A helical binder for an archaeal HDIG domain protein

A histidine lies partway along a target helix, with a methionine to either side. Around it spreads a site of nonpolar patches mixed with charged groups. The target is an HDIG domain-containing protein from Archaea, possibly a single domain of it, and the binder is a 68-residue miniprotein that lays two helices against this surface. Every structure and outcome here is a computed prediction, and nothing has been tested in an assay.

Target sequence: MSEASACAGPIPSVEMCLSFLAEENVPNKIIDHCMAVEHLALKIAMRITKDKETLALISRGALLHDIGRSKDHGISHAVIGADILRKRGLDGRIILIVERHISAGIDAAEAEETGLPVRDYIPLTLAEKIVAHADTLITEKNRAPARWSVRDAIARERGKGFESSALKIEKLHAELSQLAGIDLDEII

Starting binder: MSKENLVQETFKKFLLERSKKMLEILREGYEKNKDKKESQAEFIKRILEENKELLKELLEFDKEILEN

Co-folded model of the target and the binder:
Amino acid sequence: MSEASACAGPIPSVEMCLSFLAEENVPNKIIDHCMAVEHLALKIAMRITKDKETLALISRGALLHDIGRSKDHGISHAVIGADILRKRGLDGRIILIVERHISAGIDAAEAEETGLPVRDYIPLTLAEKIVAHADTLITEKNRAPARWSVRDAIARERGKGFESSALKIEKLHAELSQLAGIDLDEII
Amino acid sequence: MSKENLVQETFKKFLLERSKKMLEILREGYEKNKDKKESQAEFIKRILEENKELLKELLEFDKEILEN
């Protein structure tokens, strides 16, 4: 059941999200990053949708997206974070936002190469796409979260030799910019 | 501007204000209290308590979007 893992559950309040991050001992630097991603994700989302439930899912998904970095700083943190939230019984749509947030998505072949459980981790819903892309547009500079351009993000991926990732980021940026009616690099 | 658009713009402003204020509060709290003697849970609890009056209305508004 592709959407069965997205079974209805509670959508946590902001206070609950902060409590979950604290209970998992997520470092303050990562909490700062998650909140910066939430703010940017909401600015993007409000150009695209009026739906309050979708906005709530984006907000809470962004706040929680890196909860797995309490345990792992590599690519596995998305799967680990999703598992943490699944054990807490959260709404499955938030769990999928967290699970699918790495870059512009990881397909099954890439998952196999990197040691993840072999399946697709591709953002599919608007909420999943917005959170994943907002995360891409927030980098670290001077040991703090900072906004950078999609061109800078793509250049970093290409500099690492990750051409497939760079192309997916470029496509996702174009898709969301078209929906928002503005190049997302213009959203400060 | 229609009545529906005005209500939607007000809703958007409240939600963005909440996300911005929370980020600022967390950053301010971290900078002012670089002493490493408290746990993450203690830090978050303290920051929420120190700002409880400011946050009360913003967080209540944010919760209402989940219930309606």
């Amino acid at each position: 059941m592709s959407e069965a893992s997205a079974c209805a559950g509670p959508i946590p309040s902001v206070e609950m999200c902060l409590s979950f991050l604290a209970e998992e001992n997520v470092p303050n630097k990562i909490i700062d990053h998650c909140m910066a991603v939430e703010h940017l994700a909401l600015k993007i989302a409000m150009r695209i949708t009026k739906d309050k439930e979708t906005l709530a899912l984006i907000s809470r998904g962004a706040l929680l997206h890196d909860i797995g970095r309490s345990k792992d700083h590599g690519i596995s943190h998305a799967v680990i974070g999703a598992d943490i939230l699944r054990k807490r019984g959260l709404d499955g749509r938030i769990i999928l936002i967290v699970e699918r947030h790495i870059s512009a998505g990881i397909d099954a072949a890439e998952a196999e190469e990197t040691g993840l459980p072999v399946r697709d981790y591709i953002p599919l819903t608007l909420a999943e796409k917005i959170v994943a892309h907002a995360d891409t547009l927030i980098t670290e500079k001077n040991r703090a979260p900072a906004r950078w351009s999609v061109r800078d993000a793509i250049a970093r991926e290409r500099g690492k030799g990750f051409e497939s990732s760079a192309l997916k980021i470029e496509k996702l940026h174009a898709e969301l910019s078209q929906l928002a009616g503005i190049d997302l690099d213009e959203i400060i | 501007m229609s009545k529906e658009n005005l209500v939607q713009e007000t809703f958007k402003k409240f939600l963005l204000e909440r996300s911005k204020k929370m980020l600022e509060i967390l950053r301010e709290g971290y900078e002012k209290n670089k002493d490493k003697k408290e746990s993450q849970a203690e830090f978050i609890k303290r920051i929420l308590e120190e700002n409880k009056e400011l946050l009360k209305e913003l967080l209540e508004f944010d919760k209402e979007i989940l219930e309606n």

Each round changes the incumbent, the best binder so far, and is compared with it. All changes are in the binder, and residues of its partner are marked as the target's.

Q: K63, on the second helix, only grazes target E15. What does K63P do?

A: It is predicted to diminish binding sharply, and no reliable pose emerges. With so little contact to lose, the likely cause is the backbone: proline lacks the amide hydrogen that a helix needs.

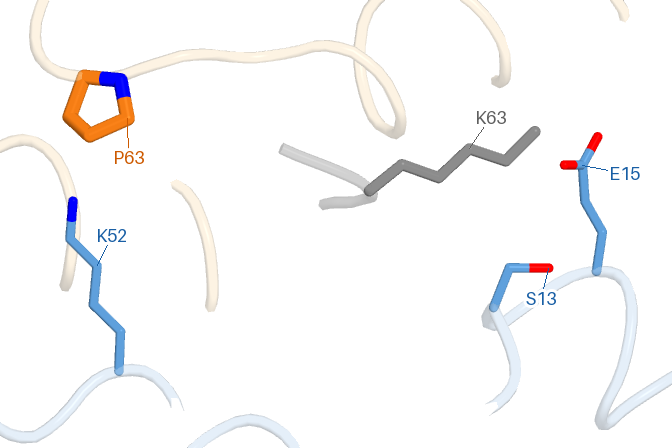
K63P, laid onto the earlier pose near target S13, E15 and K52, with the old side chain gray, the new one orange and target residues blue. The close-ups each come from a single predicted structure, whose polar contacts are dashed; some don't hold up in repeat predictions, and the text doesn't count them.

Q: On the first helix, Q8 rests on target K50, and L16 on target L42, K43 and M46. On the second, Q40 hydrogen-bonds to target N28 and the V26 backbone. How do Q8K, L16G and Q40D fare together?

A: They rank far lower, with no dependable pose. Glycine removes a nonpolar side chain and loosens helices, making it a suspect, though the three effects cannot be separated.

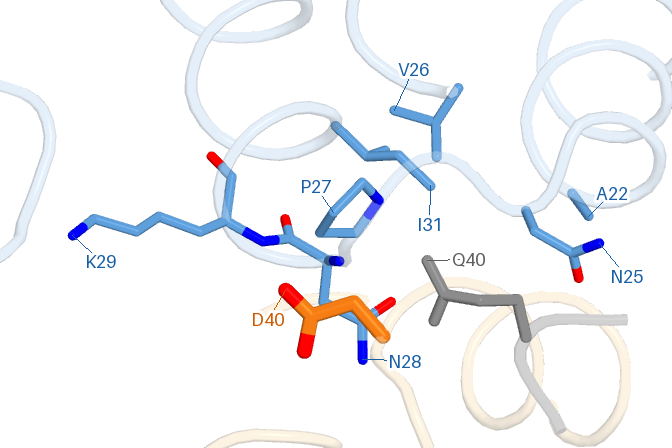
Q40D, laid onto the earlier pose near target V26, P27 and N28.

Q: F11 packs against target K52 and L55, and K12 hydrogen-bonds to the target's M46 backbone. R18 forms a salt bridge with target E38 and a hydrogen bond with target S59. What follows from F11Y, K12R and R18Q?

A: The variant underperforms badly in silico and cannot be placed confidently. The first two changes are conservative, so losing the charge of R18 may matter most.

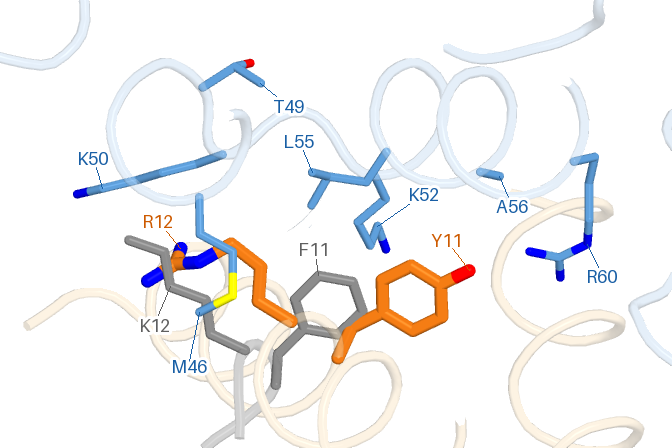
K12R and F11Y beside target M46, K52 and L55.

Q: L23 lies against target M35 and A36. What happens with L23W?

A: It is predicted to boost binding and is carried forward in a new incumbent. Tryptophan keeps those contacts, reaches target H39 and P145, and hydrogen-bonds to target D32. Its broad ring and NH group seem to suit a nonpolar patch edged by an acid.

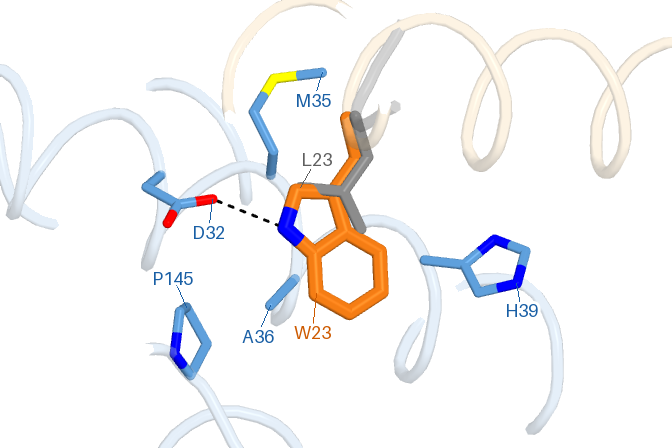
L23W among target D32, M35, A36, H39 and P145.

Q: K12 and Q40 hydrogen-bond to the target backbone, while I65 touches target A56. How does the binder respond to K12F, Q40F and I65W?

A: The trio is predicted to destabilize the complex severely, and the pose becomes uncertain. The large rings may crowd the interface, but none can be singled out.

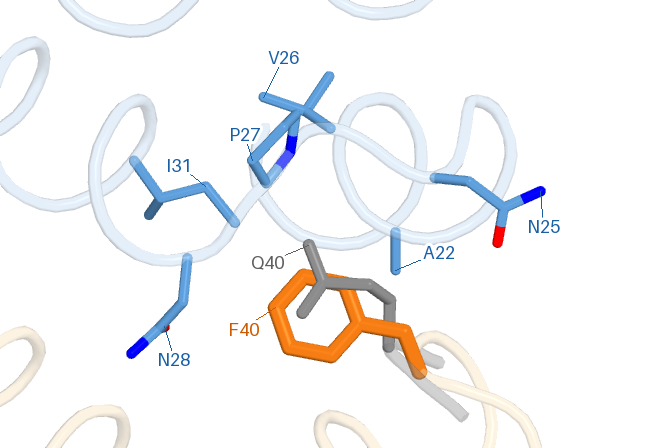
Q40F near target A22, V26 and N28.

Q: W23 spans target D32 to H39, A41 brushes target A22, and L59 meets target V14 and E15. Where do W23L, A41S and L59F rank?

A: Lower than the incumbent. S41 remains peripheral and F59 keeps the same partners, while L23 retreats to target M35 and A36. That retreat probably contributes, since the opposite change helps on its own.

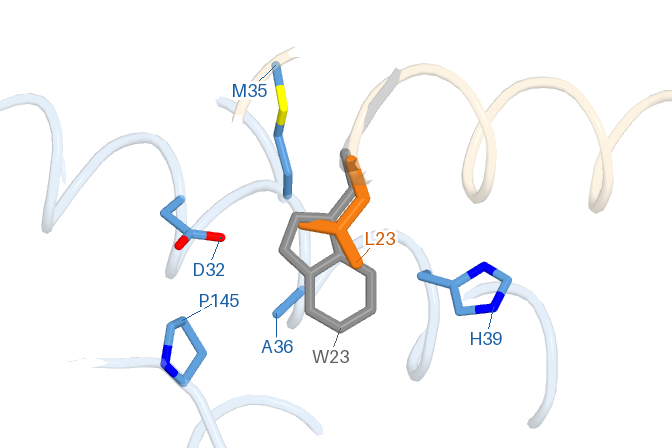
W23L beside target D32, M35, A36 and H39.

Q: L15 and L16 cover target L42 and M46, and W23 covers target M35. What comes of L15E, L16T and W23K?

A: Predicted binding diminishes greatly, leaving no trustworthy pose. Polar and charged groups are costly to bury, which plausibly makes them poor partners for these greasy side chains.

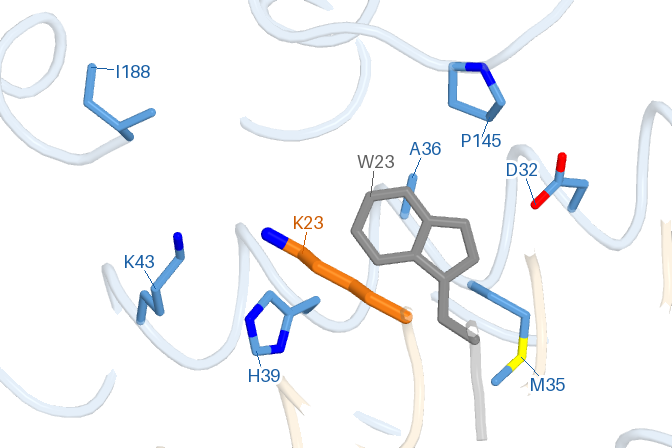
W23K, laid onto the earlier pose near target D32, M35 and H39.

Q: L15 contacts target L42, M46 and L55, L26 contacts target L18 and M35, and I65 contacts target A56. What about L15Y, L26K and I65V?

A: This set ranks far lower and lacks a convincing pose. A bulky tyrosine or a lysine's charge could disturb the nonpolar packing, and valine is a weaker helix former.

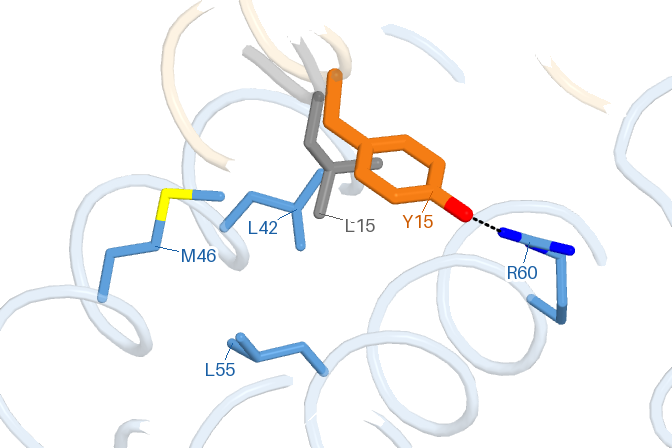
L15Y near target L42, M46 and L55.

Q: Y30 leans on target N28, L54 has no lasting target contact, and I65 sits on target A56. What is the effect of Y30F, L54A and I65L?

A: They outperform the incumbent in silico, and all three are carried forward alongside W23. F30 adds target I31 and L65 adds target K52 and L55, while A54 stays clear and L59 loses target V14. Wider nonpolar coverage at both ends of the site may explain the gain, though the credit belongs to the set.

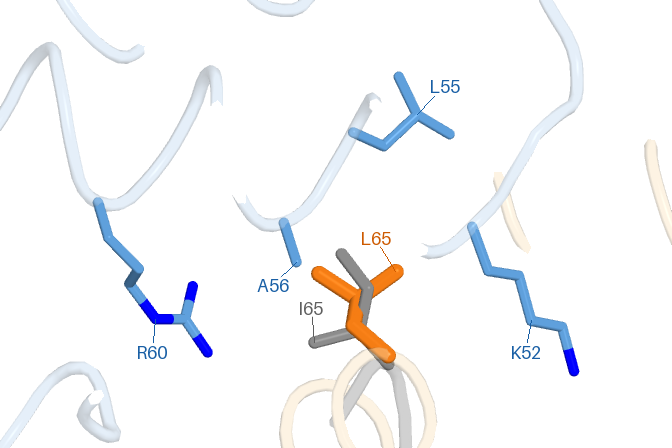
I65L beside target K52, L55 and A56.

Q: F11 now rests on target K52, K21 has no consistent partner, and L66 touches target I11. How do F11I, K21L and L66T compare?

A: They rank about level, so the incumbent stays. Positions 11 and 66 keep their partners and L21 finds none, while some packing shifts elsewhere. These edge positions appear tolerant.

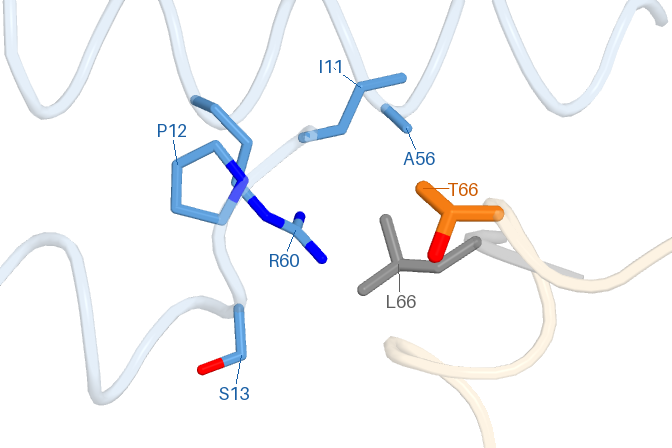
L66T near target I11, P12 and S13.

Q: R27 forms a salt bridge with target D32. What does R27Y bring?

A: Predicted binding is essentially unchanged, and the incumbent remains. Tyrosine merely skims target D32 and R143. The bridge seems dispensable, perhaps because water competes for it.

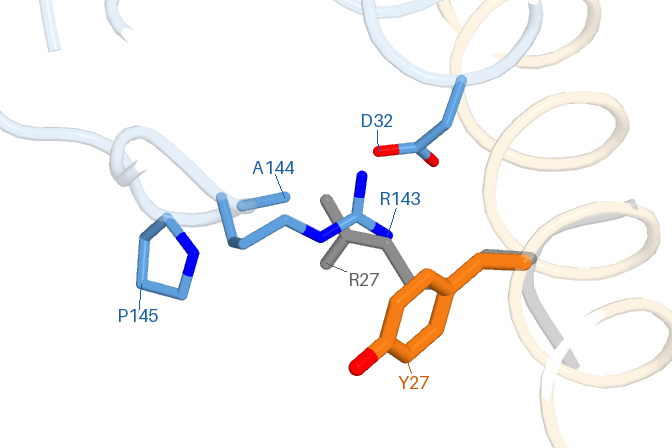
R27Y near target D32 and R143.

Q: Q8 meets target K50, F11 meets target K52, and A41 grazes target A22. What results from Q8R, F11Q and A41L?

A: The variant performs similarly in silico and is not kept. R8 and Q11 hydrogen-bond to the target backbone at M46 and K50 respectively, and L41 packs on target S19, A22 and E23. Losses at binder K12, L15 and I44 may offset these gains.

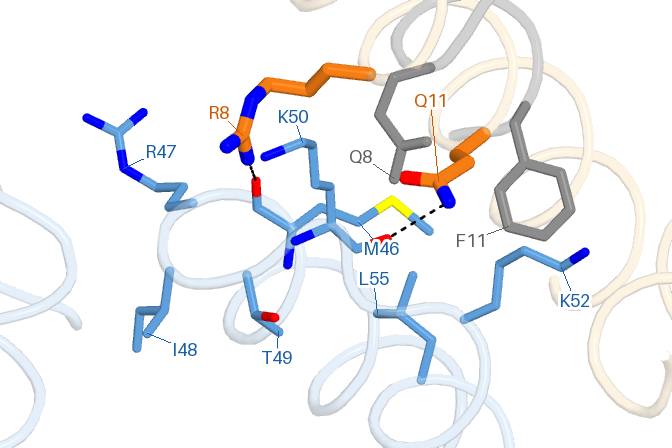
F11Q and Q8R near target M46, K50 and K52.

Q: L66 lies on target I11. What does L66T do alone?

A: The ranking holds steady, as does the incumbent. Threonine still reaches target I11, although L65 loses target L55. A small side chain apparently suffices here.

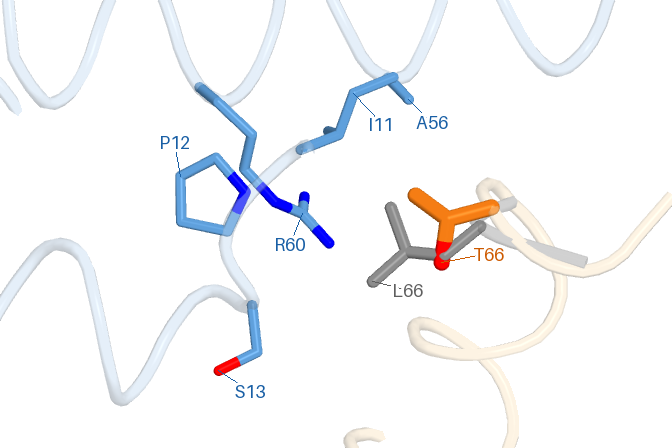
L66T beside target I11 and S13.

Q: Q40 touches target A22 and hydrogen-bonds to target N28 and the V26 backbone. How does Q40V fare?

A: The predicted stability of the complex hardly moves, and Q40 stays. Valine keeps target A22 but forms no hydrogen bonds, and I44 loses target L18 and A22. The contacts do not explain this tolerance, but it cautions against blaming those hydrogen bonds for earlier setbacks.

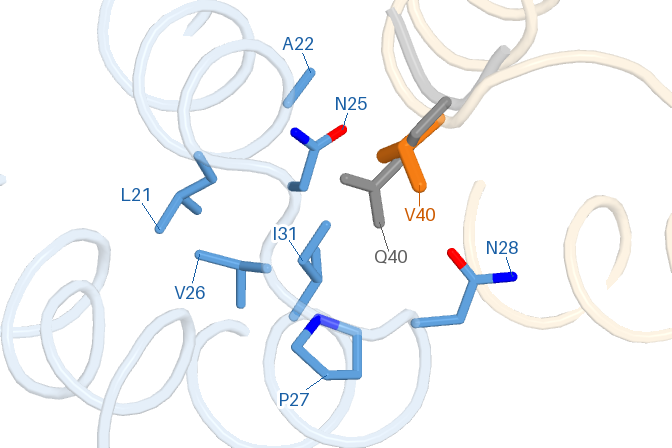
Q40V near target A22, V26 and N28.

Q: L16 reaches from target H39 to M46, S19 hydrogen-bonds to target H39, and F30 touches target N28 and I31. What happens with L16G, S19N and F30Y?

A: They are predicted to destabilize the complex greatly, and no firm pose survives. L16G again accompanies a steep fall, which adds to the suspicion, although it is never tried alone.

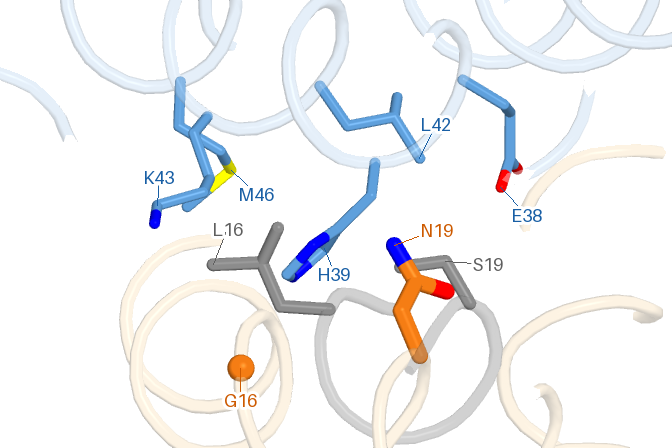
S19N and L16G near target H39, L42 and M46.

Q: D62 forms a salt bridge with target R60. What is the result of D62E?

A: It ranks about the same, and D62 is retained. The longer acid preserves the bridge, with minor contact shifts elsewhere, so either length seems to serve.

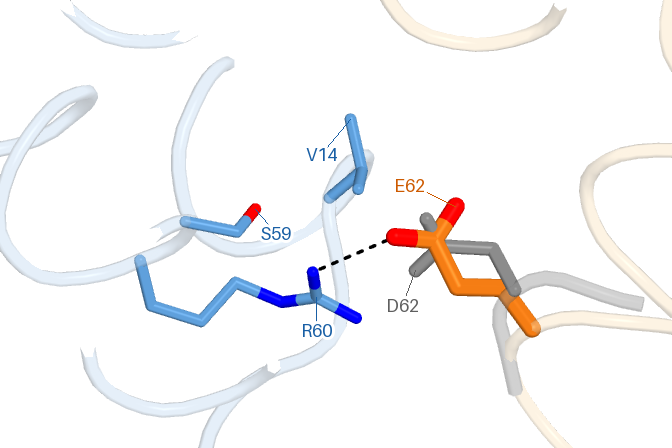
D62E beside target S59 and R60.

Q: S19 sits against target H39 and hydrogen-bonds to it. What does S19Y do?

A: It underperforms heavily in silico. Tyrosine leaves target H39, packs on target V14, E38 and L42, and hydrogen-bonds to target R60. Meanwhile R18 loses target V14, E38 and S59. The ring appears to displace the arginine, and its new contacts do not compensate.

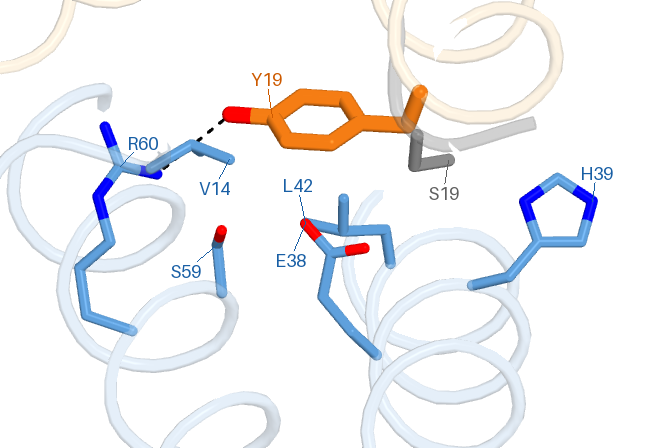
S19Y among target V14, E38, H39 and R60.

Q: K20 packs against target H39, R27 pairs with target D32, and F30 touches target N28 and I31. How do K20E, R27S and F30Y turn out?

A: They are predicted to diminish binding. E20 hardly reaches target H39, S27 hydrogen-bonds to target D32, and Y30 loses target I31. Since position 27 tolerates losing its charge in R27Y, the other two changes are likelier causes.

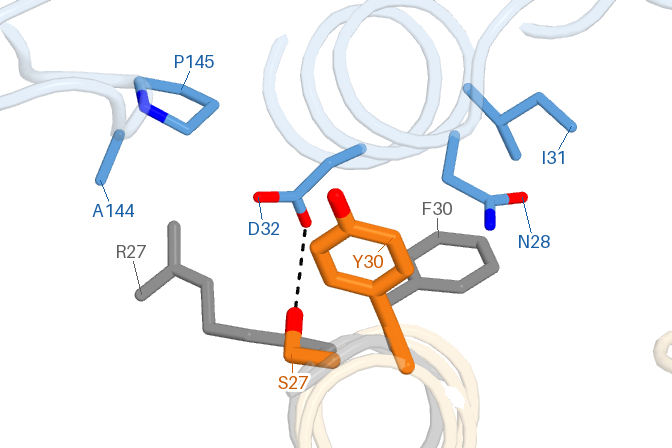
F30Y and R27S near target N28, I31 and D32.

The best design overall carries L23W, Y30F, L54A and I65L. It ranks higher than the starting binder, and its interface is predicted with confidence.

Final binder: MSKENLVQETFKKFLLERSKKMWEILREGFEKNKDKKESQAEFIKRILEENKEALKELLEFDKELLEN

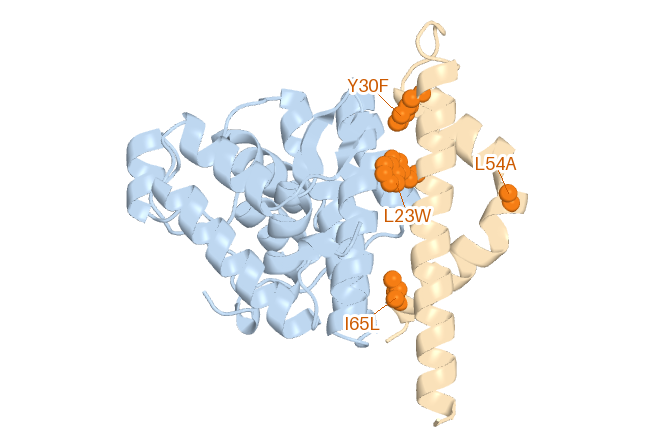
The whole final complex, with the target pale blue, the binder pale orange and side chains that differ from the start as orange spheres.

For this target, the predictions favor an intact helix running past target H39. The clearest preference is tryptophan at binder position 23, covering target M35 and A36 and hydrogen-bonding to target D32. Position 19 seems to need a small side chain such as serine, leaving R18 room to reach target E38 and S59.

Grouped changes suggest, less firmly, leucines at 15 and 16 over target L42 and M46, leucine at 26 over target L18 and M35, phenylalanine at 30 against target I31, and leucine at 65 near target L55 and A56. Either acid at 62 can pair with target R60, and positions 8, 11, 27, 40 and 66 accept some variation.

The predictions argue against proline at 63 and a bulky ring at 19, and probably also against glycine or charged side chains where the binder covers the target's nonpolar patches.